# Substitutions in a minibinder against Mini-ribonuclease 3

The target was Mini-ribonuclease 3 from Paenibacillus paeoniae, a member of a family of RNA-cleaving enzymes.

Target sequence, possibly one domain of the protein: MRPIEENGGVPIGYNPLALHAPPLKTGLINPVVLAYMGDAVFELLVRQYLISLPNNKSHHMHKEATKWVSAKAQRELLERWQPHLTEEEADIARRGRNTKSGSPPKNADPADYRMATALECLVGYLYFEGRLERIGELFHIALSGRK

Its site combined a helical surface, including V32, Y36, D39, E43, T117 and E120, with a loop running from T99 to N107. The binder had 94 residues in three helices and faced the site mainly with helix 2.

Starting design: HPPSPAQREAREGLRELAEKVEAAIRNLREKIREEGGTSPAAPDAAEAVIVAYRYYRQAYKDLLADFDDTGFNDDARELLREFHEALREYREAQ

A model of the two together, with the target as the first chain:
């Protein structure tokens, strides 16, 4: 990977994990694709957090991680993020919520799935924009409100 | 111990979603073979694969969260592999 040339310092939005450029500008990427990436990024943050705790046995961490990533949990988290989002971020989350629906599980609450998609779309957007500090700020809100 | 009625229903729903992912993958592969992936239908088919997979993925996570049910871990890993392979085929055809 070729290093980015400096413009008076470290590039704003640098992402050392960005090994493969997306094919489009981030705002043009299908929200479903953004959510696909955001699922992975959000789970990375959850697992990283759980590993940092004293009780980090593999089975316990896996079970605890699912309590963060369920559709219901992600809906509740996005609602807590809402007052902290910029207009841009709120627009991205709305686009994720409004994506074309497939065939959801028979007994799933469709609103939970749409809101989980909104959260993941926002996270994926920020990741491709290289706004890793912003993702951390939002994740911190999740940590502060646990319990 | 035998699963509750709710757990059995969740398991059945997950199997149905896996079948939808596999069907979407088969359709994408068919569109890729048409005109070498330049068909106007290929991007829509790729999107459909992603949508179907996301529903499967969420239902799988919910099964773990709601029932602590790890019985589909191997199935989920294999479906993820198939999903990635299908998308790789699509990108290479573009």
């Amino acid at each position: 990977m070729r290093p980015i040339e400096e413009n008076g310092g470290v590039p704003i939005g640098y992402n050392p994990l960005a090994l493969h450029a997306p094919p489009l500008k981030t705002g043009l990427i299908n929200p479903v694709v953004l959510a696909y990436m955001g699922d992975a990024v959000f789970e990375l943050l959850v697992r990283q957090y759980l590993i940092s705790l004293p009780n980090n046995k593999s089975h316990h961490m896996h079970k605890e991680a699912t309590k963060w990533v369920s559709a219901k949990a992600q809906r509740e988290l996005l609602e807590r993020w809402q007052p902290h989002l910029t207009e841009e971020e709120a627009d991205i989350a709305r686009r994720g919520r409004n994506t074309k629906s497939g065939s959801p599980p028979k007994n799933a609450d469709p609103a939970d799935y749409r809101m989980a998609t909104a959260l993941e779309c926002l996270v994926g957007y920020l990741y491709f924009e290289g706004r890793l500090e912003r993702i951390g700020e939002l994740f911190h809100i999740a940590l502060s409100g646990r319990k | 111990h035998p699963p509750s009625p709710a757990q059995r229903e969740a398991r059945e729903g997950l199997r149905e979603l896996a079948e939808k992912v596999e069907a979407a993958i088969r359709n994408l592969r068919e569109k890729i073979r048409e005109e070498g992936g330049t068909s106007p239908a290929a991007p829509d088919a790729a999107e459909a694969v992603i949508v179907a997979y996301r529903y499967y993925r969420q239902a799988y996570k919910d099964l773990l969260a709601d029932f602590d049910d790890t019985g589909f871990n191997d199935d989920a890993r294999e479906l993820l592999r198939e999903f990635h392979e299908a998308l790789r085929e699509y990108r290479e055809a573009q």

All structures here were predictions, and every verdict on binding came from scoring those models, not from experiment. Each mutant was built from and compared with the current lead, the best design up to that point. Substitutions always refer to the binder.

## Helix 2 across the site

The first mutant, Y55H, replaced a tyrosine that lay against target G102 through P105 and Y113 and hydrogen-bonded to the G102 backbone. The change was predicted to be harmless, and the starting design remained the current lead. Histidine kept most of that packing and formed hydrogen bonds to target Y113 and the backbone of S101 and S103. A smaller polar ring could apparently do much the same job.

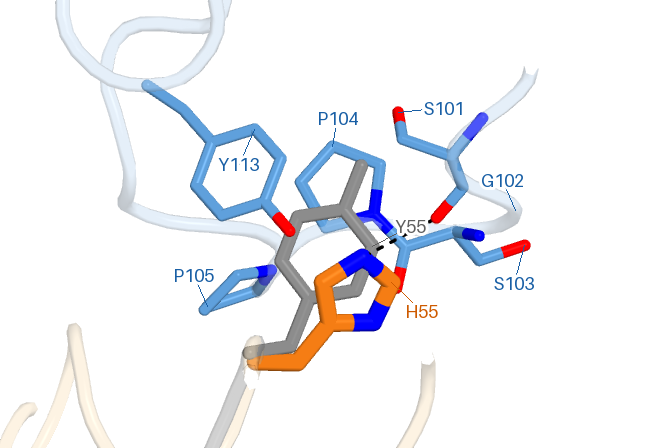
Y55H beside target S101 through P105 and Y113, with the old side chain gray, the new one orange and target residues blue. Only one of the repeated predictions is pictured each time, with dashes for its possible hydrogen bonds; only those that persist from model to model count as bonds in the text.

R57V removed an arginine that formed salt bridges with target D39 and E43. The modelled interface deteriorated. The mutant could not be placed reliably on the target, so its contacts were unknown, but a short, uncharged valine would have no way to pair with those acids.

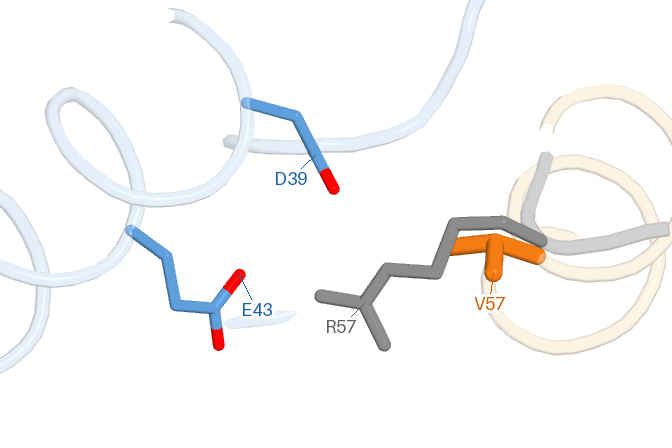
R57V with target D39 and E43.

I50L exchanged an isoleucine resting on target V32 for its isomer. This mutant was far superior by the score and became the current lead. Leucine itself only grazed target V32 and V33. Elsewhere, binder V51 reached target K100, D62 met target S70, and the A59 backbone bonded to target Y113, while R54 lost a hydrogen bond to the target backbone. The helix may have settled differently, as leucine's own contacts did not explain the gain.

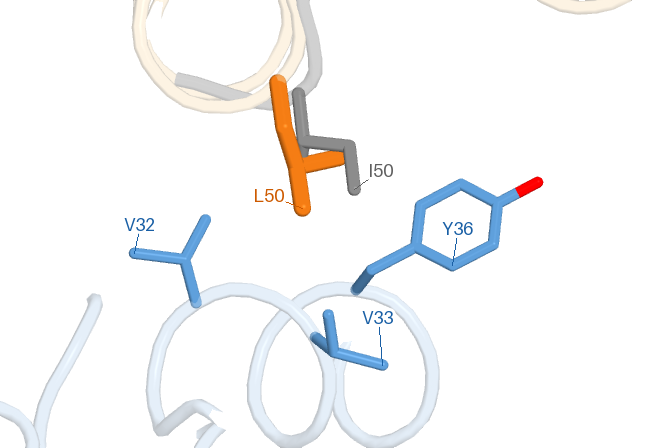
I50L with target V32, V33 and Y36.

Q58T and D62E came together. The glutamine had hydrogen-bonded to the backbone of target V69 and packed against A71 and Y113; the aspartate had touched target S70 and bonded to Y113 and the A71 backbone. The pair was predicted to be harmful. Threonine made little contact, and glutamate kept the A71 bond but lost the one to Y113 and brought its charge near target D112. Lost contacts or repulsion could have been responsible, and the two substitutions could not be judged separately.

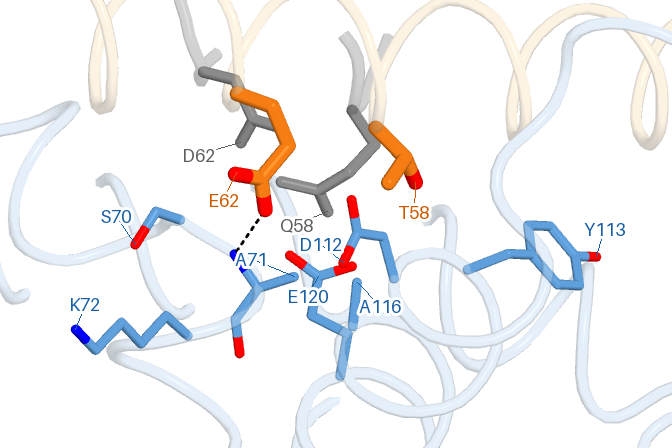
D62E and Q58T with target S70, A71, D112, Y113 and A116.

## Helix 1 and the target loop

E9F replaced a glutamate that hydrogen-bonded to target N107. It was expected to hurt binding. Phenylalanine packed against target K106 and N107 without that bond, and several helix 2 contacts shifted, including the loss of binder V51 against target K100. A bulky ring at this polar edge may have disturbed how the binder sat.

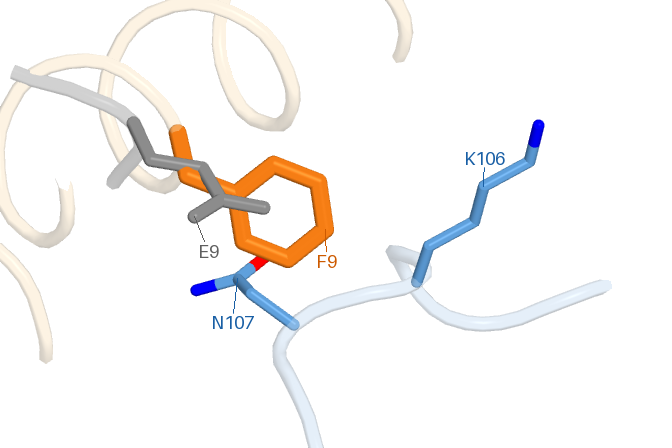
E9F with target K106 and N107.

## The middle of helix 2

R54Y replaced an arginine that touched target A35 and formed salt bridges with D39 and E120. The modelled interface improved greatly, and the mutant became the current lead. Tyrosine packed against target V32, A35, Y36 and T117 and hydrogen-bonded to T117 and E120, while binder E47 gained packing on target N30 and V33. The ring probably suited a largely nonpolar hollow with polar groups at its edge, which its hydroxyl could satisfy. That seemed to outweigh the lost salt bridges.

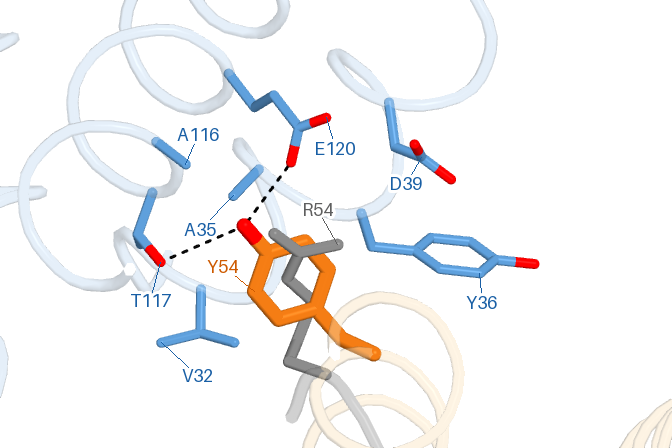
R54Y with target V32, A35, Y36, D39, T117 and E120.

V51Y put a tyrosine one turn away, where valine had leaned on target V32. By the score, it was far inferior. The ring touched target V32 and K100, but binder E47 lost its packing on target N30 and V33, and Y55 lost its bond to the target S101 backbone. The large side chain plausibly displaced its neighbours.

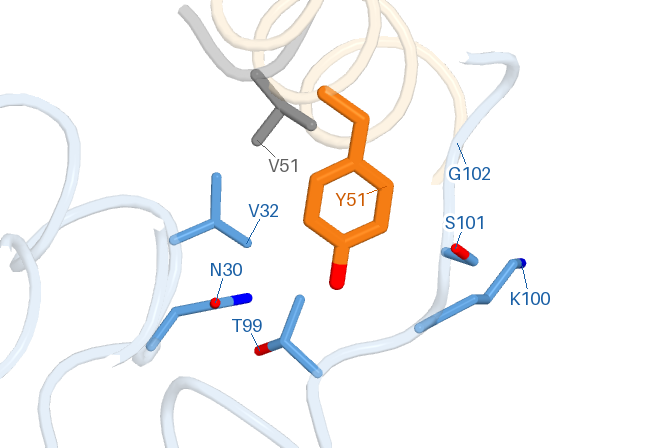
V51Y with target N30, V32 and T99 through G102.

Y54H shrank the ring that spanned target V32, A35, Y36 and T117 and bonded to T117 and E120. It was predicted to be very harmful. Histidine retained only its contacts with target T117. Being aromatic was apparently not enough here, and the hollow seemed to need the size and reach of tyrosine.

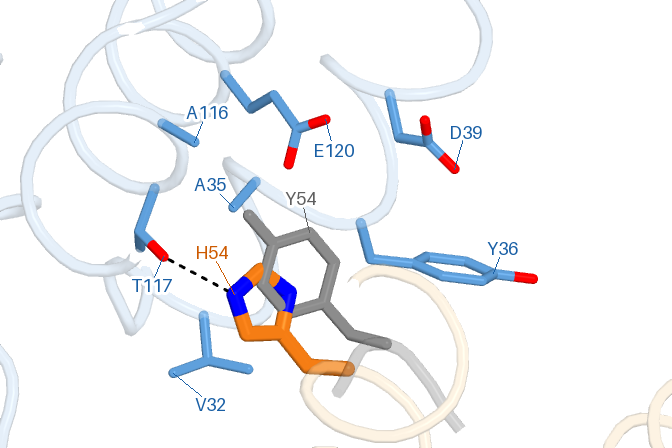
Y54H with target V32, A35, Y36, T117 and E120.

## The edges of the interface

E9L revisited the glutamate, which now packed against target N107 and bonded to it through the binder backbone. The modelled interface was essentially unchanged, and the current lead stayed. Leucine preserved both contacts, probably because a backbone hydrogen bond did not require the acidic side chain.

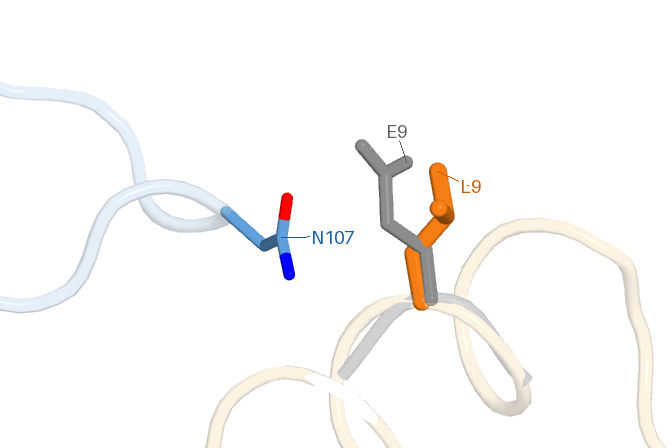
E9L with target N107.

The next mutant combined E9L, at the N107 contact, with A65K, which replaced an alanine resting on target T66. Together they were expected to hurt. Leucine now scarcely reached target N107, lysine lay against target S70, and binder D68 lost its salt bridge with target K63. Since E9L alone had been neutral, A65K was the likelier cause, perhaps because a long, positive side chain fitted poorly near target K63 and K67.

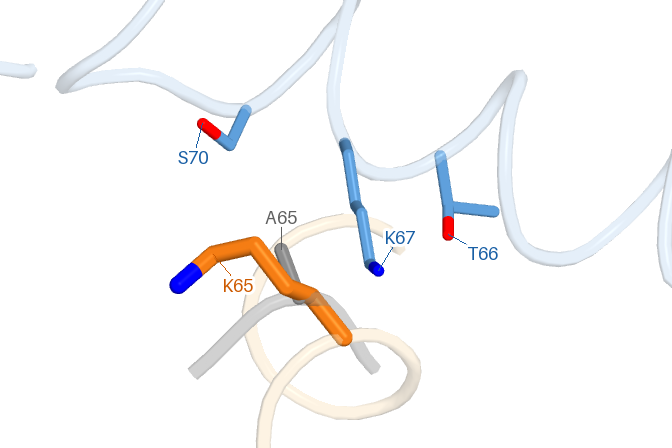
A65K with target T66, K67 and S70.

K20N was paired with L50I, which restored the original isoleucine. The lysine had packed on target S103, close to the like charge of K106, and the leucine had come to rest on target Y36. This mutant was superior by the score and became the current lead. Asparagine only brushed target S103, and isoleucine kept the Y36 contact. Relief of charge repulsion was a plausible reason, although neither substitution was tested alone in this background. Leucine's earlier advantage may have depended on surroundings that still included R54.

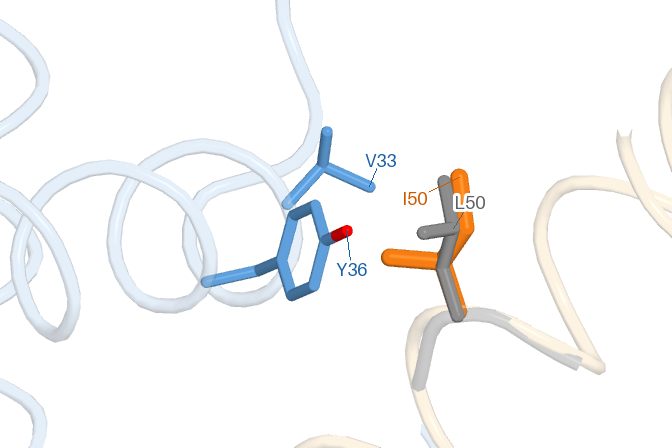
L50I with target V33 and Y36.

## Around target V32

V51S placed a small polar residue where valine packed on target V32. The modelled interface deteriorated sharply. Serine still touched V32, but binder E47 lost target V33 and D68 lost its salt bridge with target K63. Serine probably offered too little nonpolar surface to seat the helix.

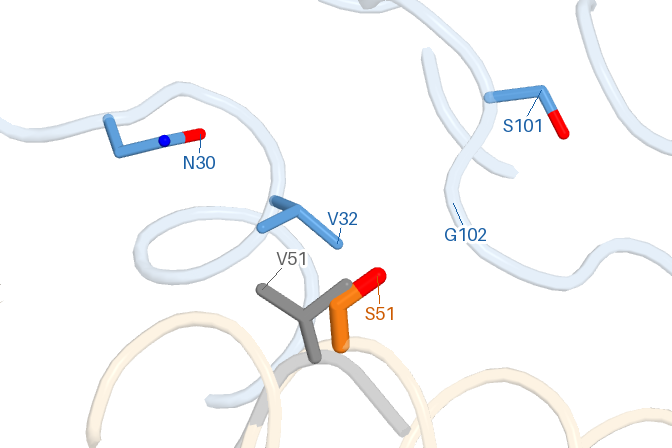
V51S with target N30, V32, S101 and G102.

V51I added one carbon to the same valine against target V32. It was predicted to be harmless, with no clear gain, so valine stayed. Isoleucine kept V32 and reached target S101, while binder E47 lost a hydrogen bond to target N30. Both side chains are hydrophobic and branch at the beta carbon, which may explain the tolerance.

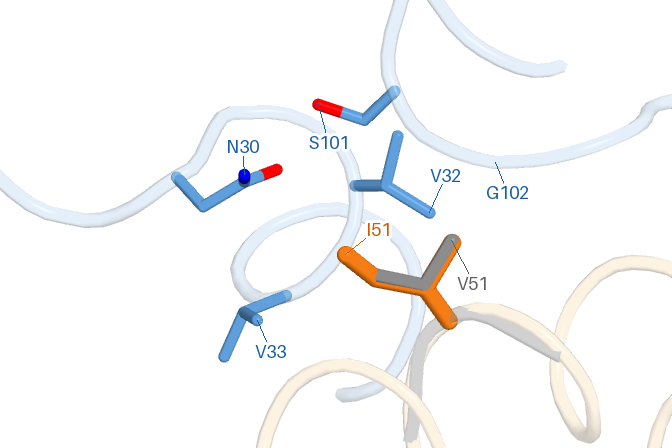
V51I with target N30, V32, V33, S101 and G102.

V51L and R57K together changed the valine on target V32 and the arginine paired with target D39 and E43. The result was far inferior by the score. Lysine kept both salt bridges and leucine touched target V32 and G102, but binder Y54 and Y55 both lost contact with V32. Leucine's different branching may have crowded them out, though a contribution from lysine could not be excluded.

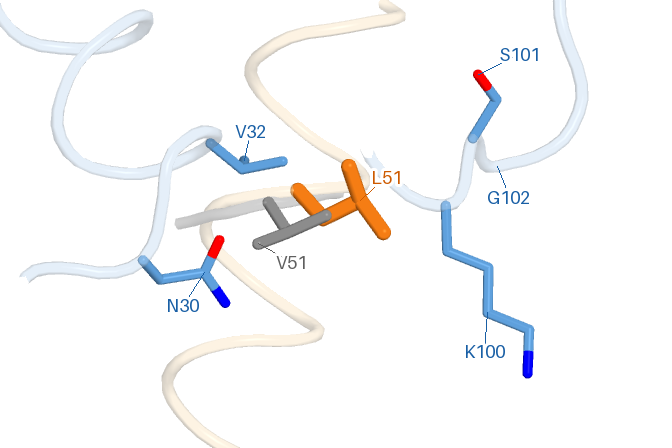
V51L with target N30, V32 and K100 through G102.

V51D introduced a charge at the valine's contact with target V32. It was expected to hurt considerably. Aspartate touched target V32 and S101 and bonded to the G102 backbone, while binder Y55 lost target V32 and P105. One new hydrogen bond probably could not repay the cost of holding a carboxylate against a nonpolar surface.

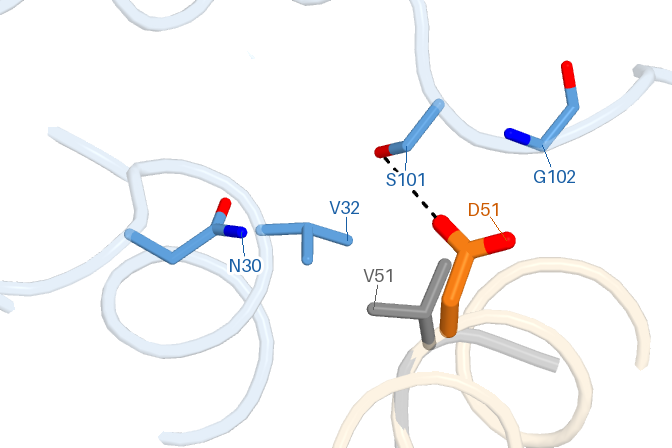
V51D with target N30, V32, S101 and G102.

## Helix 2 on either side of the hollow

Y55I replaced the tyrosine that now covered target V32 and G102 through P105 and bonded to the S101 backbone. The modelled interface deteriorated. Isoleucine touched only target S101. Taken with the earlier tolerance of histidine, this suggested that the loop favored a flat ring able to hydrogen-bond over a purely aliphatic group.

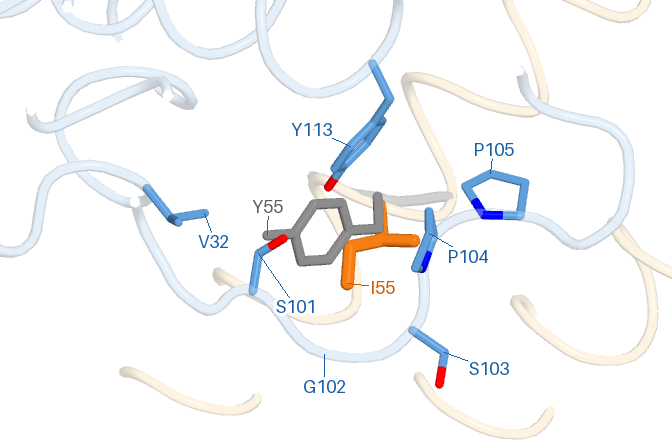
Y55I with target V32 and S101 through P105.

E47K was combined with Q58T. The glutamate had bonded to target N30 and packed on N30 and V33, whereas the glutamine by now only skimmed target D39, Q74, A116 and E120. The combination was predicted to be harmful. Lysine kept only the packing on N30, and threonine grazed target P105. Losing the glutamate's contacts offered one explanation, but Q58T had also appeared in an earlier inferior pair and was never tested alone.

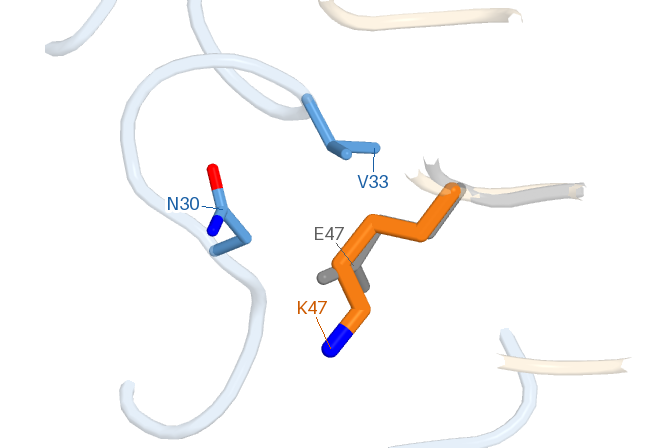
E47K with target N30 and V33.

Q58R lengthened that same loosely engaged glutamine near target Q74 and E120. By the score, it was level with the current lead and was not kept. Arginine formed a salt bridge with target E120, bonded to Q74 and the V69 backbone, and packed on A71 and Y113. The contacts did not explain why so many additions brought no predicted benefit.

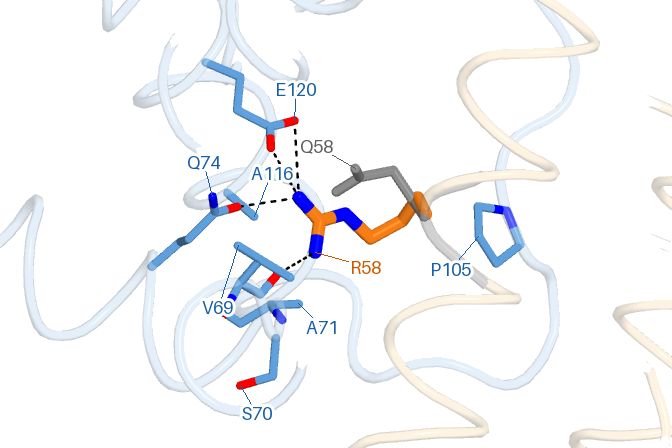
Q58R with target V69, A71, Q74 and E120.

## The complete interface

The best design overall was the mutant made with K20N and L50I. It was far superior to the start by the score, and its interface was predicted with confidence. Because position 50 had returned to isoleucine, it differed from the start only by K20N and R54Y.

Final design: HPPSPAQREAREGLRELAENVEAAIRNLREKIREEGGTSPAAPDAAEAVIVAYYYYRQAYKDLLADFDDTGFNDDARELLREFHEALREYREAQ

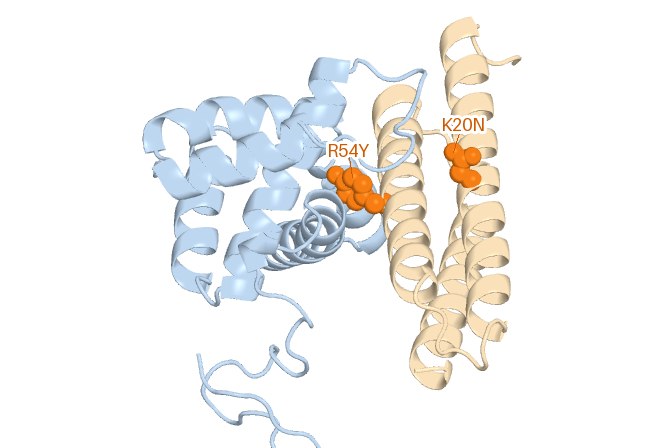
The final complex, with the target pale blue, the binder pale orange and side chains that differ from the start shown as orange spheres.

The predictions favored an interface carried by helix 2. Binder position 54 did best with tyrosine, packed among target V32, A35 and Y36 and bonded to T117 and E120; arginine and histidine were much poorer. Position 51 called for valine or isoleucine against target V32, with polar, acidic and aromatic replacements to be avoided and leucine suspect. Position 55 favored a hydrogen-bonding ring along the target loop, and position 50 accommodated isoleucine or leucine.

Around this core, the models favored keeping R57 opposite target D39 and E43, while K61, never varied, paired with target D39 and E120. Evidence from double substitutions tentatively supported keeping E47, D62 and a small residue at 65, and avoiding a positive charge at 20 near target K106. Position 9 tolerated leucine but not phenylalanine, and extra contacts at 58 brought no predicted gain.